Designing a minibinder against DprA

The target is DprA from Bacilli, a DNA-processing protein involved in natural transformation. Its site combines a largely nonpolar surface of helices and strands with loops that offer backbone hydrogen bonds and some charged side chains.

Target sequence: MTTREIAGLAEIAAPKLTKFLKSMEMIFNRKDSLYMEYLCGGFVTILDDDYPNTLREIYNPPAAFFYLGDIDLLKYKSIAIVGAREATWYGKRVTRELVRGLVDNCFVTVSGMALGIDTYVHEETIIAKGKTIAVVGCGFDTVYPIKNARLHEEIACNHLIITEYIRTSRPLPFHFPSRNRIIAGISKGTCIVEAKKRSGSLITAQLALDMGHEVFAVPGNILLPSSEGCHKLIQDGAKCVTCFSDILEEFYN

Starting binder, 65 residues: MESERERERRRALRIVLRQLRDEIQIYDDLPDDDDDDDDDDDLEEIVLKQIFFYLYVLRRILSRS

This is the structural model for those sequences.
Amino acid sequence: MTTREIAGLAEIAAPKLTKFLKSMEMIFNRKDSLYMEYLCGGFVTILDDDYPNTLREIYNPPAAFFYLGDIDLLKYKSIAIVGAREATWYGKRVTRELVRGLVDNCFVTVSGMALGIDTYVHEETIIAKGKTIAVVGCGFDTVYPIKNARLHEEIACNHLIITEYIRTSRPLPFHFPSRNRIIAGISKGTCIVEAKKRSGSLITAQLALDMGHEVFAVPGNILLPSSEGCHKLIQDGAKCVTCFSDILEEFYN
Amino acid sequence: MESERERERRRALRIVLRQLRDEIQIYDDLPDDDDDDDDDDDLEEIVLKQIFFYLYVLRRILSRS
């Protein structure tokens, strides 16, 4: 396939594509240098057998992703649990109870390593001796947020962390909405624990709905803003969840 | 008649090409800055390396028979 044919298929001006290919020629001719720049572990392309079929079938699937840890965790049934970066004590306690129940029933937890609910999901899974998958929005040379450096290391060593981004990629703002499609796409369903009206975790919920996946939301105090997003999800048809059994029954019938 | 394997390969090619195009668009939308603004230089290099990774994946797909 010629450069002109590739440019036509990609809708890229042929001279621009030629410029990038010339710039890349030194990298292709230095195979070891390419691996040193891109790899800190393994990667999976959409053609590889290890690429999850559920992820392959979403809108705009990642062409490849990188990983540290046990890639086989993607083969197990899993639930995404996400929520507010400024979680309340209530959100933390609910996360613990849900995670314990799901782990006891052989579910892998999935979250995004953000502050708040995401952090509690991963931590409570580890405490419960379960397995967890973190999906991040930057390359593995950067730990984001930096407060989660120890958690990042634990998940990389004993669980699974994945990213769409090359090793040196910094956490750019547009990476995080894009990352959320992977959280939703690899999970059987998505549970929102706490979310304000305009929370970023509601993006993950909408992506899961668009994929035809189950969406769960935890109710809270109607007089506080911390659960307004969850209440809206419930009003729009998300399943109201007060215990882990409410999640499990959608997958055991 | 197209085999299932060739259909999967063609779909993979379209996905890689779309992500390549999208990343090149990000590169084109970066500030055109000739001076030594340090943060902008790092961002340009990151985006360029991501483009190179997608070109590497593309080459891998095209070299399979």

The binder lays two helices across the site. Initially, the first runs past target Leu47, Pro61 and Ala63, while the second meets target Phe20, Phe43 and Ile166. All structures and binding effects described here are computed predictions rather than measurements. Each candidate mutates the best design so far, and only improvements are carried forward.

1. Problem: Rank Ile61 to Phe plus Arg64 to Trp against the starting design: which should bind more strongly? Solution: The candidate is predicted to be stronger, and both mutations are kept. Phe61, late in the second helix, retains the contact with target Leu47. In the binder's tail, position 64 trades a salt bridge with target Asp48 for a hydrogen bond to target Thr3 and packing against target Thr3, Ile6, Leu17 and Leu21. Covering nonpolar surface with a large ring plausibly helps, but neither mutation can be credited alone.

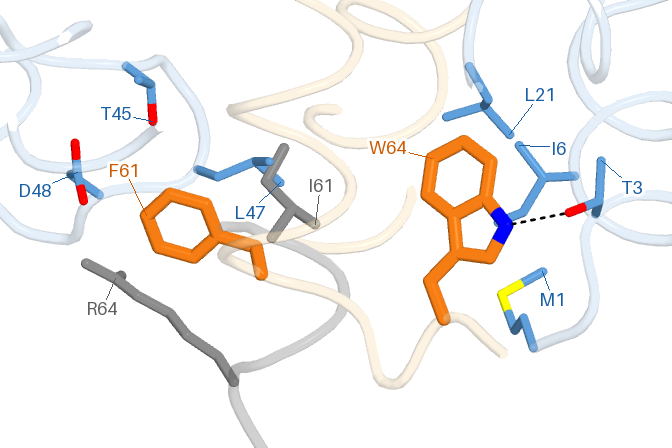
Ile61 to Phe and Arg64 to Trp, with the old binder overlaid on the new pose, old side chains gray, new ones orange, and target residues including Thr3, Leu21, Leu47 and Asp48 blue. Each close-up shows one of several predicted models, with close polar atoms joined by dashes; only those that persist from model to model count as bonds in the text.

2. Problem: Predict the effect of Ser65 to Asn on complex formation. Solution: Complex formation is predicted to be essentially unaffected. The binder's last residue hydrogen-bonds to target Met1 in both versions. This bond joins backbone to backbone, which probably explains why the side chain matters little.

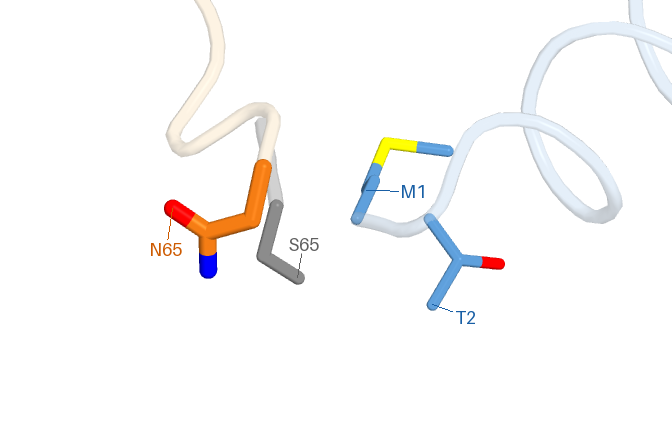
Ser65 to Asn beside target Met1 and Thr2.

3. Problem: Explain what Asp39 to Tyr plus Val57 to Gln does to binding. Solution: The pair impairs predicted binding. In the second helix, position 39 loses its backbone hydrogen bond to target Arg170. Binder Val57 rests on target Thr45, whereas Gln57 only grazes target Phe43, Thr45 and Ala64. A polar amide may suit this mostly nonpolar patch poorly, though either mutation could be responsible.

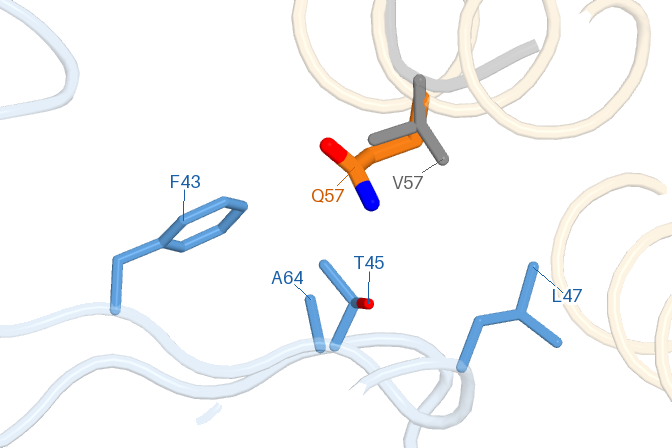
Val57 to Gln near target Phe43, Thr45, Leu47 and Ala64.

4. Problem: How would you characterise the impact of Arg59 to Leu on the bound state? Solution: The modelled bound state is about as stable as before. Both side chains reach from the second helix to target Met24, so leucine may simply replace the packing supplied by arginine's carbon chain.

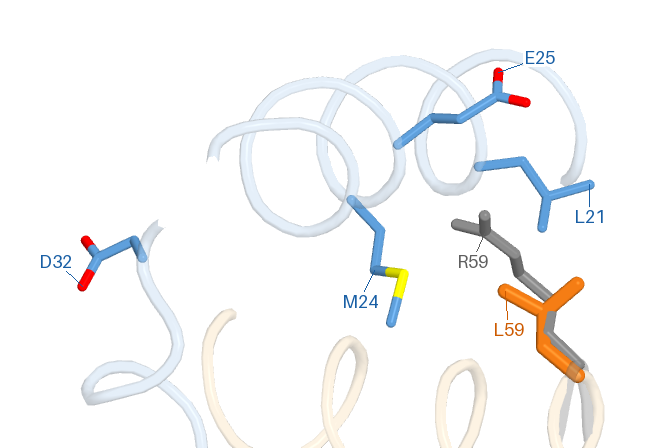
Arg59 to Leu near target Leu21, Met24, Glu25 and Asp32.

5. Problem: Does Asp33 to Ser disrupt the binder's association with the target? Solution: No, predicted association is unaffected. This position lies in the loop between the binder's helices, where neither residue makes a lasting contact with the target.

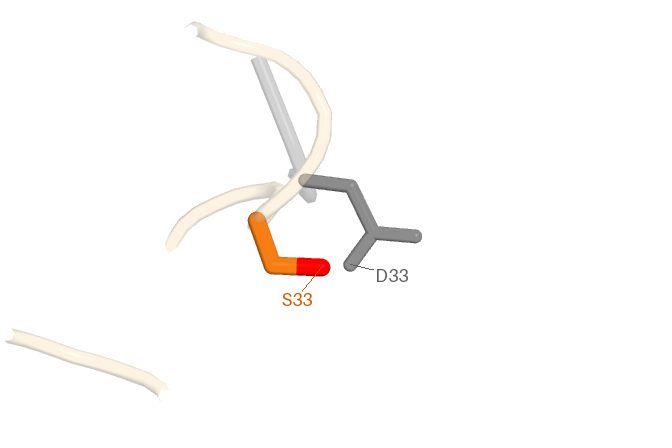
Asp33 to Ser, with no target residue near enough to show.

6. Problem: If we introduce Phe52 to Leu, should we expect the binder to improve? Solution: No, expect no meaningful change. This second-helix position keeps target Ser23 and Met24 as partners but loses target Ile27. A smaller hydrophobic side chain apparently suffices.

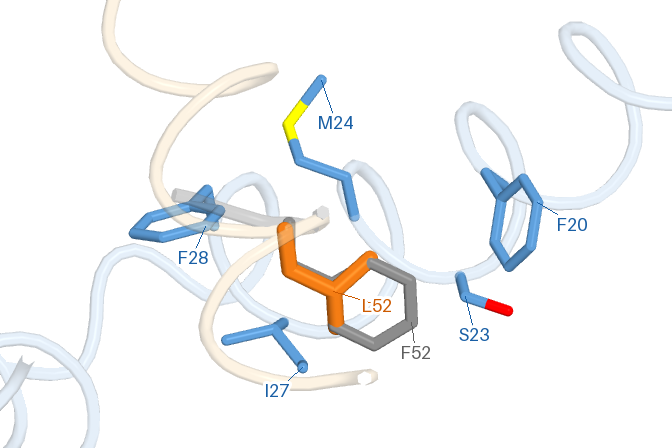
Phe52 to Leu among target Phe20, Ser23, Met24 and Ile27.

7. Problem: Rank Leu43 to Val against the best design so far: which should bind more strongly? Solution: The candidate is computed to be stronger, and Val43 is kept. Both residues sit early in the second helix against target Leu172, while elsewhere binder Gln19 regains a hydrogen bond to target Glu164. The local contacts do not explain the gain, and that bond also returns in candidates 3 and 4 without an improvement.

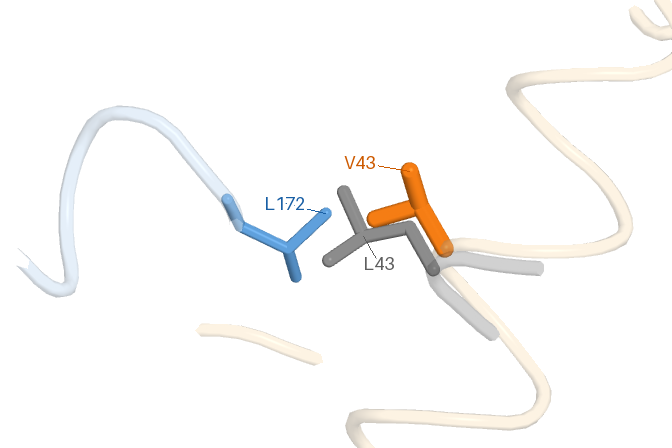
Leu43 to Val beside target Leu172.

8. Problem: Predict the effect of Tyr56 to Phe on complex formation. Solution: The mutation is predicted to leave complex formation much as it is. On the second helix, Tyr56 lies against target Phe28 and Tyr35, and phenylalanine keeps only the latter contact. The hydroxyl seems dispensable in this pose, with the ring still present.

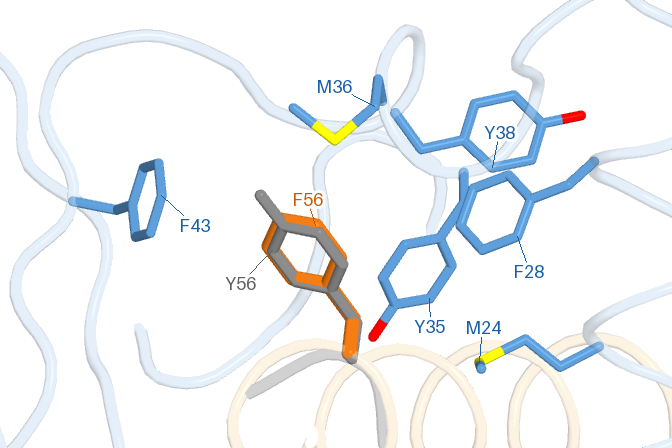
Tyr56 to Phe near target Phe28, Tyr35, Tyr38 and Phe43.

9. Problem: Explain what Ser65 to Asn does to binding now that the binder carries Val43. Solution: It again leaves predicted binding unchanged. Ser65 here makes backbone hydrogen bonds with target Met1 and Thr3, while Asn65 has no stable partner. These terminal bonds appear to contribute little.

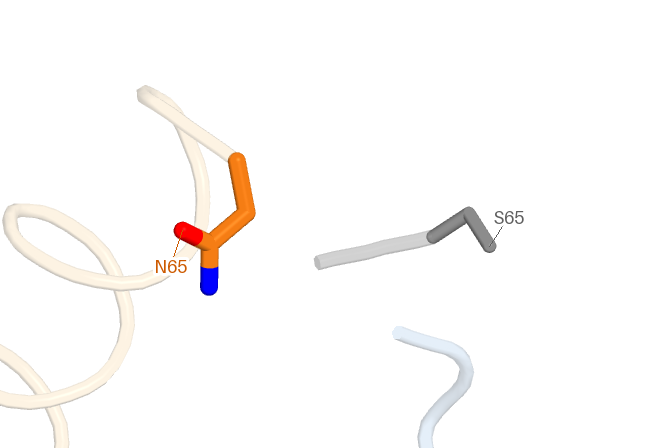
Ser65 to Asn, with the old binder overlaid on the new pose and no target residue close enough to draw.

10. Problem: How would you characterise the impact of Phe52 to Met on the bound state? Solution: Its predicted stability is essentially unaltered. Methionine keeps the contacts with target Ser23, Met24 and Ile27, giving up target Phe20. Like leucine earlier, it suggests that nonpolar packing here needs no ring.

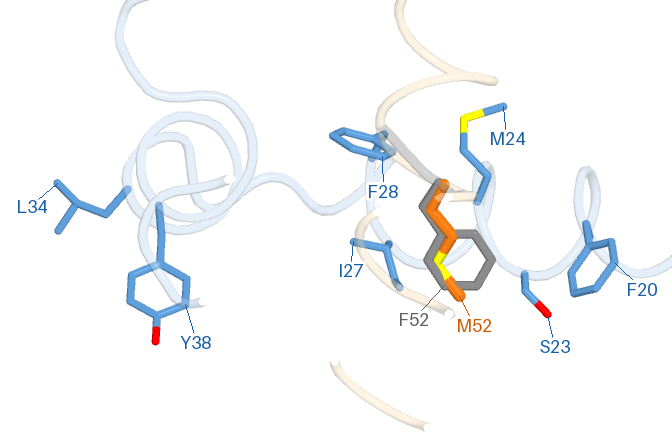
Phe52 to Met among target Phe20, Ser23, Met24 and Ile27.

11. Problem: Does Arg60 to Ile disrupt association with the target? Solution: No, association is predicted to be promoted, and Ile60 is kept. Late in the second helix, a salt bridge with target Asp48 gives way to packing against target Phe43. The binder resettles: its Tyr56 also reaches target Phe43, and its Arg11 hydrogen-bonds to the backbone of target Arg56, although its first helix loses contacts with target Ile46 and Leu47. Burying the aromatic ring may be worth more than a charge pair that competes with water.

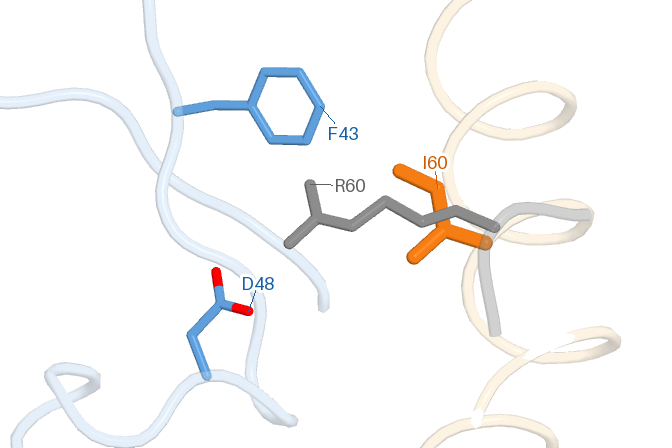
Arg60 to Ile with target Phe43 and Asp48.

12. Problem: If we introduce Val47 to Ile, should we expect improvement? Solution: No, little change is expected. Val47, in the second helix, only brushes target Phe174, and the longer isoleucine packs against it. The added contact is apparently too modest to matter.

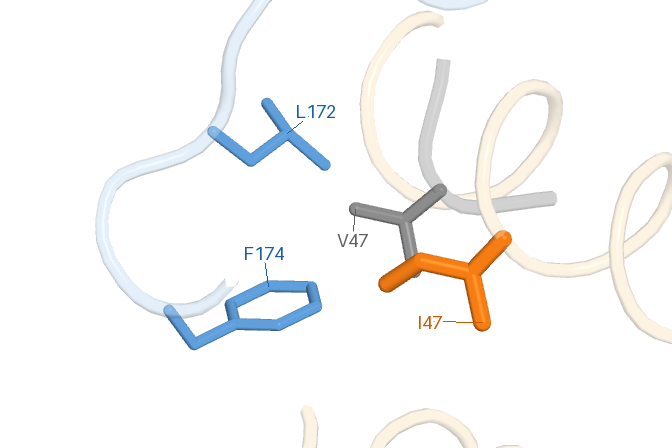
Val47 to Ile beside target Leu172 and Phe174.

13. Problem: Rank Asp42 to Met plus Phe53 to Leu against the best design so far. Solution: The best design so far is predicted to bind far more strongly. Both mutations lie in the second helix. Met42 still touches target Arg170 but cannot form aspartate's salt bridge. Leu53 retains target Phe43, Phe66 and Ile166 but loses target Met36, Cys40 and Ala64. The pose moves, and binder Gln19 and Gln50 lose hydrogen bonds. An underfilled pocket, the missing charge or both could explain the decline.

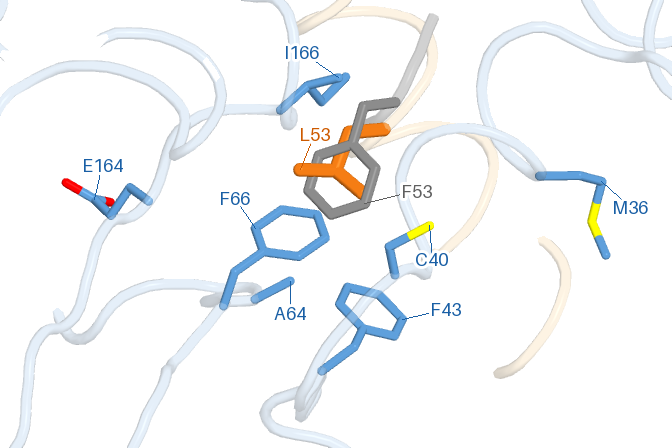
Phe53 to Leu among target Met36, Cys40, Phe43, Ala64, Phe66 and Ile166.

14. Problem: Predict the effect of Leu13 to Arg on complex formation. Solution: Complex formation is predicted to be strongly disfavoured. Leu13, in the first helix, has no persistent target contact, yet with arginine the binder cannot be placed reliably. The contacts do not explain this; the new charge might disturb the binder's own packing or sit badly near nonpolar target surface.

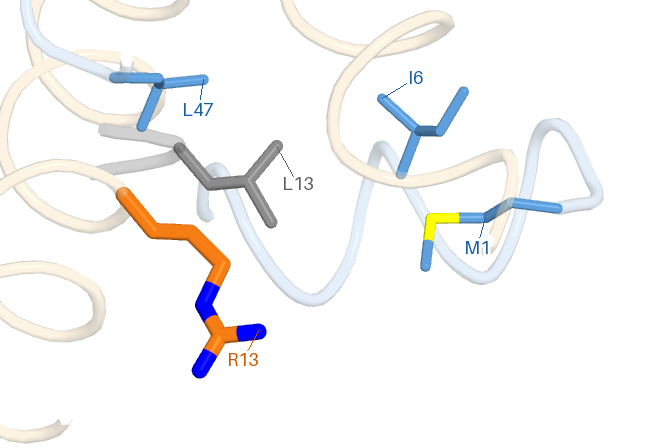
Leu13 to Arg with target Met1, Ile6 and Leu47.

15. Problem: Explain what Asp28 to Tyr plus Leu55 to Phe does to binding. Solution: The pair weakens modelled binding. At the end of the first helix, Asp28 scarcely reaches target Lys16, whereas Tyr28 lies against target Lys16 and Leu17. In the second helix, Phe55 loses leucine's packing with target Leu21 and only skims target Met1 and Phe28. The ring may fit poorly there, but the two effects cannot be separated.

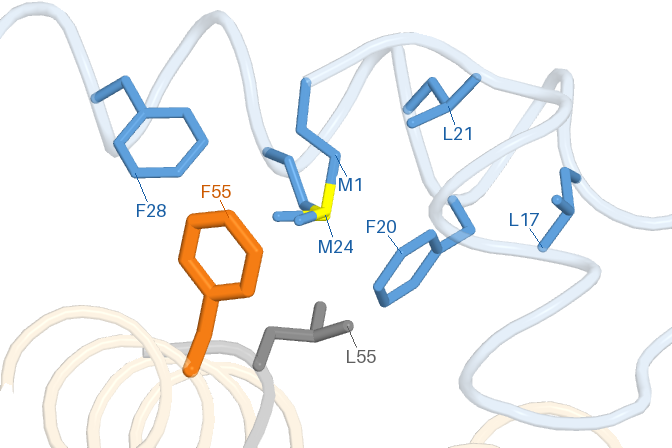
Leu55 to Phe near target Met1, Phe20, Leu21 and Phe28.

16. Problem: How would you characterise the impact of Arg9 to Lys plus Arg21 to Phe on the bound state? Solution: Its computed stability is about the same. In the first helix, position 9 stays at the fringe of target Leu47. Phe21 meets target Leu9, whereas Arg21 has no steady partner, but binder Leu17 loses that same contact. One contact may merely replace another.

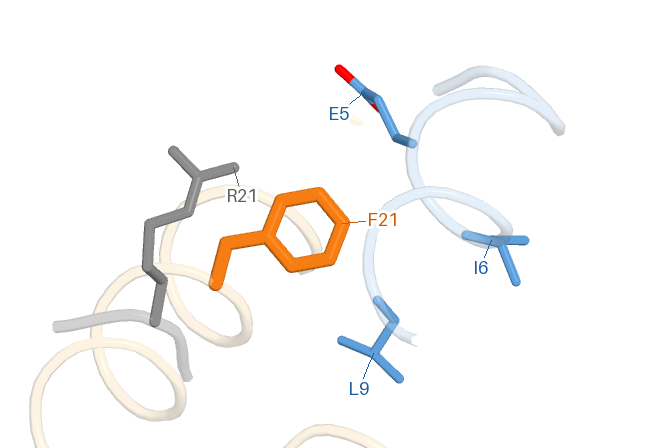
Arg21 to Phe near target Glu5, Ile6 and Leu9.

17. Problem: Does Ala12 to Trp plus Tyr56 to Met disrupt association? Solution: Yes, predicted association is severely disrupted. Ala12, in the first helix, sits against target Leu47, while the bulky Trp12 meets target Ile46 and Arg56. Binder Tyr56 contacts target Asp32, Ser33, Met36 and Phe43, but Met56 only glances off target Met24. The binder shifts, losing its Arg11 hydrogen bond and Ile60 packing. Crowding at position 12 and loss of the ring at 56 are both plausible causes.

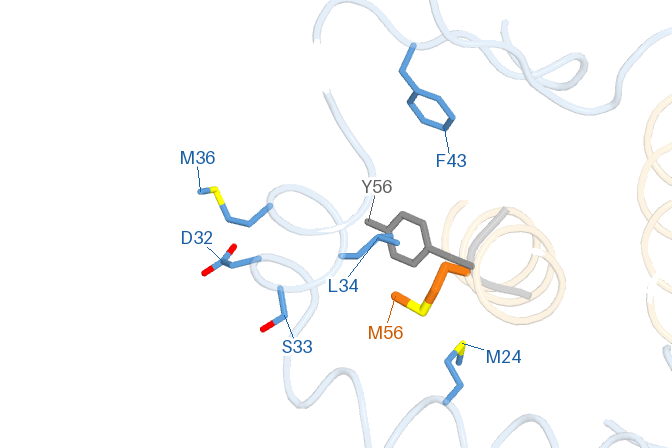
Tyr56 to Met near target Met24, Asp32, Ser33, Met36 and Phe43.

18. Problem: If we introduce Ile51 to Val plus Tyr56 to Ile, should we expect improvement? Solution: No, expect a large decline. Position 51, in the second helix, keeps its contact with target Phe20. Binder Ile56 leaves tyrosine's partners for target Phe28 and Tyr38, the pose changes, and binder Ile60 again loses target Phe43. A need for a ring at 56 would fit the Phe, Met and Ile results, although neither Met nor Ile is tested alone.

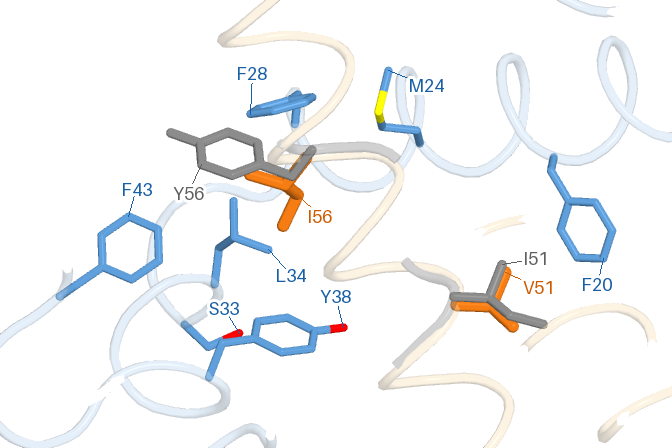
Ile51 to Val and Tyr56 to Ile near target Phe20, Phe28, Tyr38 and Phe43.

The best design overall is candidate 11, which carries Leu43 to Val, Arg60 to Ile, Ile61 to Phe and Arg64 to Trp. It is predicted to bind far better than the starting design, and its interface is modelled with confidence.

Final sequence: MESERERERRRALRIVLRQLRDEIQIYDDLPDDDDDDDDDDDVEEIVLKQIFFYLYVLRIFLSWS

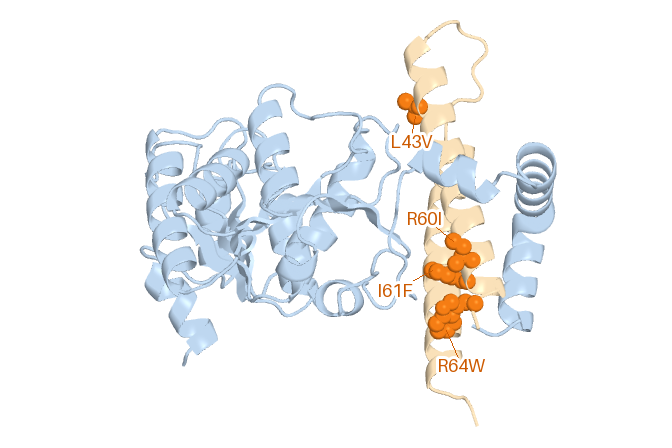
The final complex, with the target pale blue, the binder pale orange and side chains that differ from the start as orange spheres.

The predictions favour a hydrophobic second helix gathered around target Phe43, with aromatic rings at binder positions 53 and 56 and isoleucine rather than arginine at 60. They also favour binder Phe61 and Trp64 as a pair, both finally resting on target Leu47. At the helix's other end, they prefer valine to leucine at 43, against target Leu172, and binder Asp42 pairs with target Arg170. Binder Arg11, Gln19 and Gln50 supply hydrogen bonds to the target's backbone, though none is tested by mutation.

Binder position 52 accepts other nonpolar residues, and the changes tried at 33, 47, 59 and 65 make little predicted difference. The clearest thing to avoid is arginine in place of binder Leu13. On the less certain evidence of paired mutations, the predictions also favour keeping binder position 12 small, 42 acidic, 55 leucine and 57 nonpolar, and they discourage removing the ring at 53 or 56.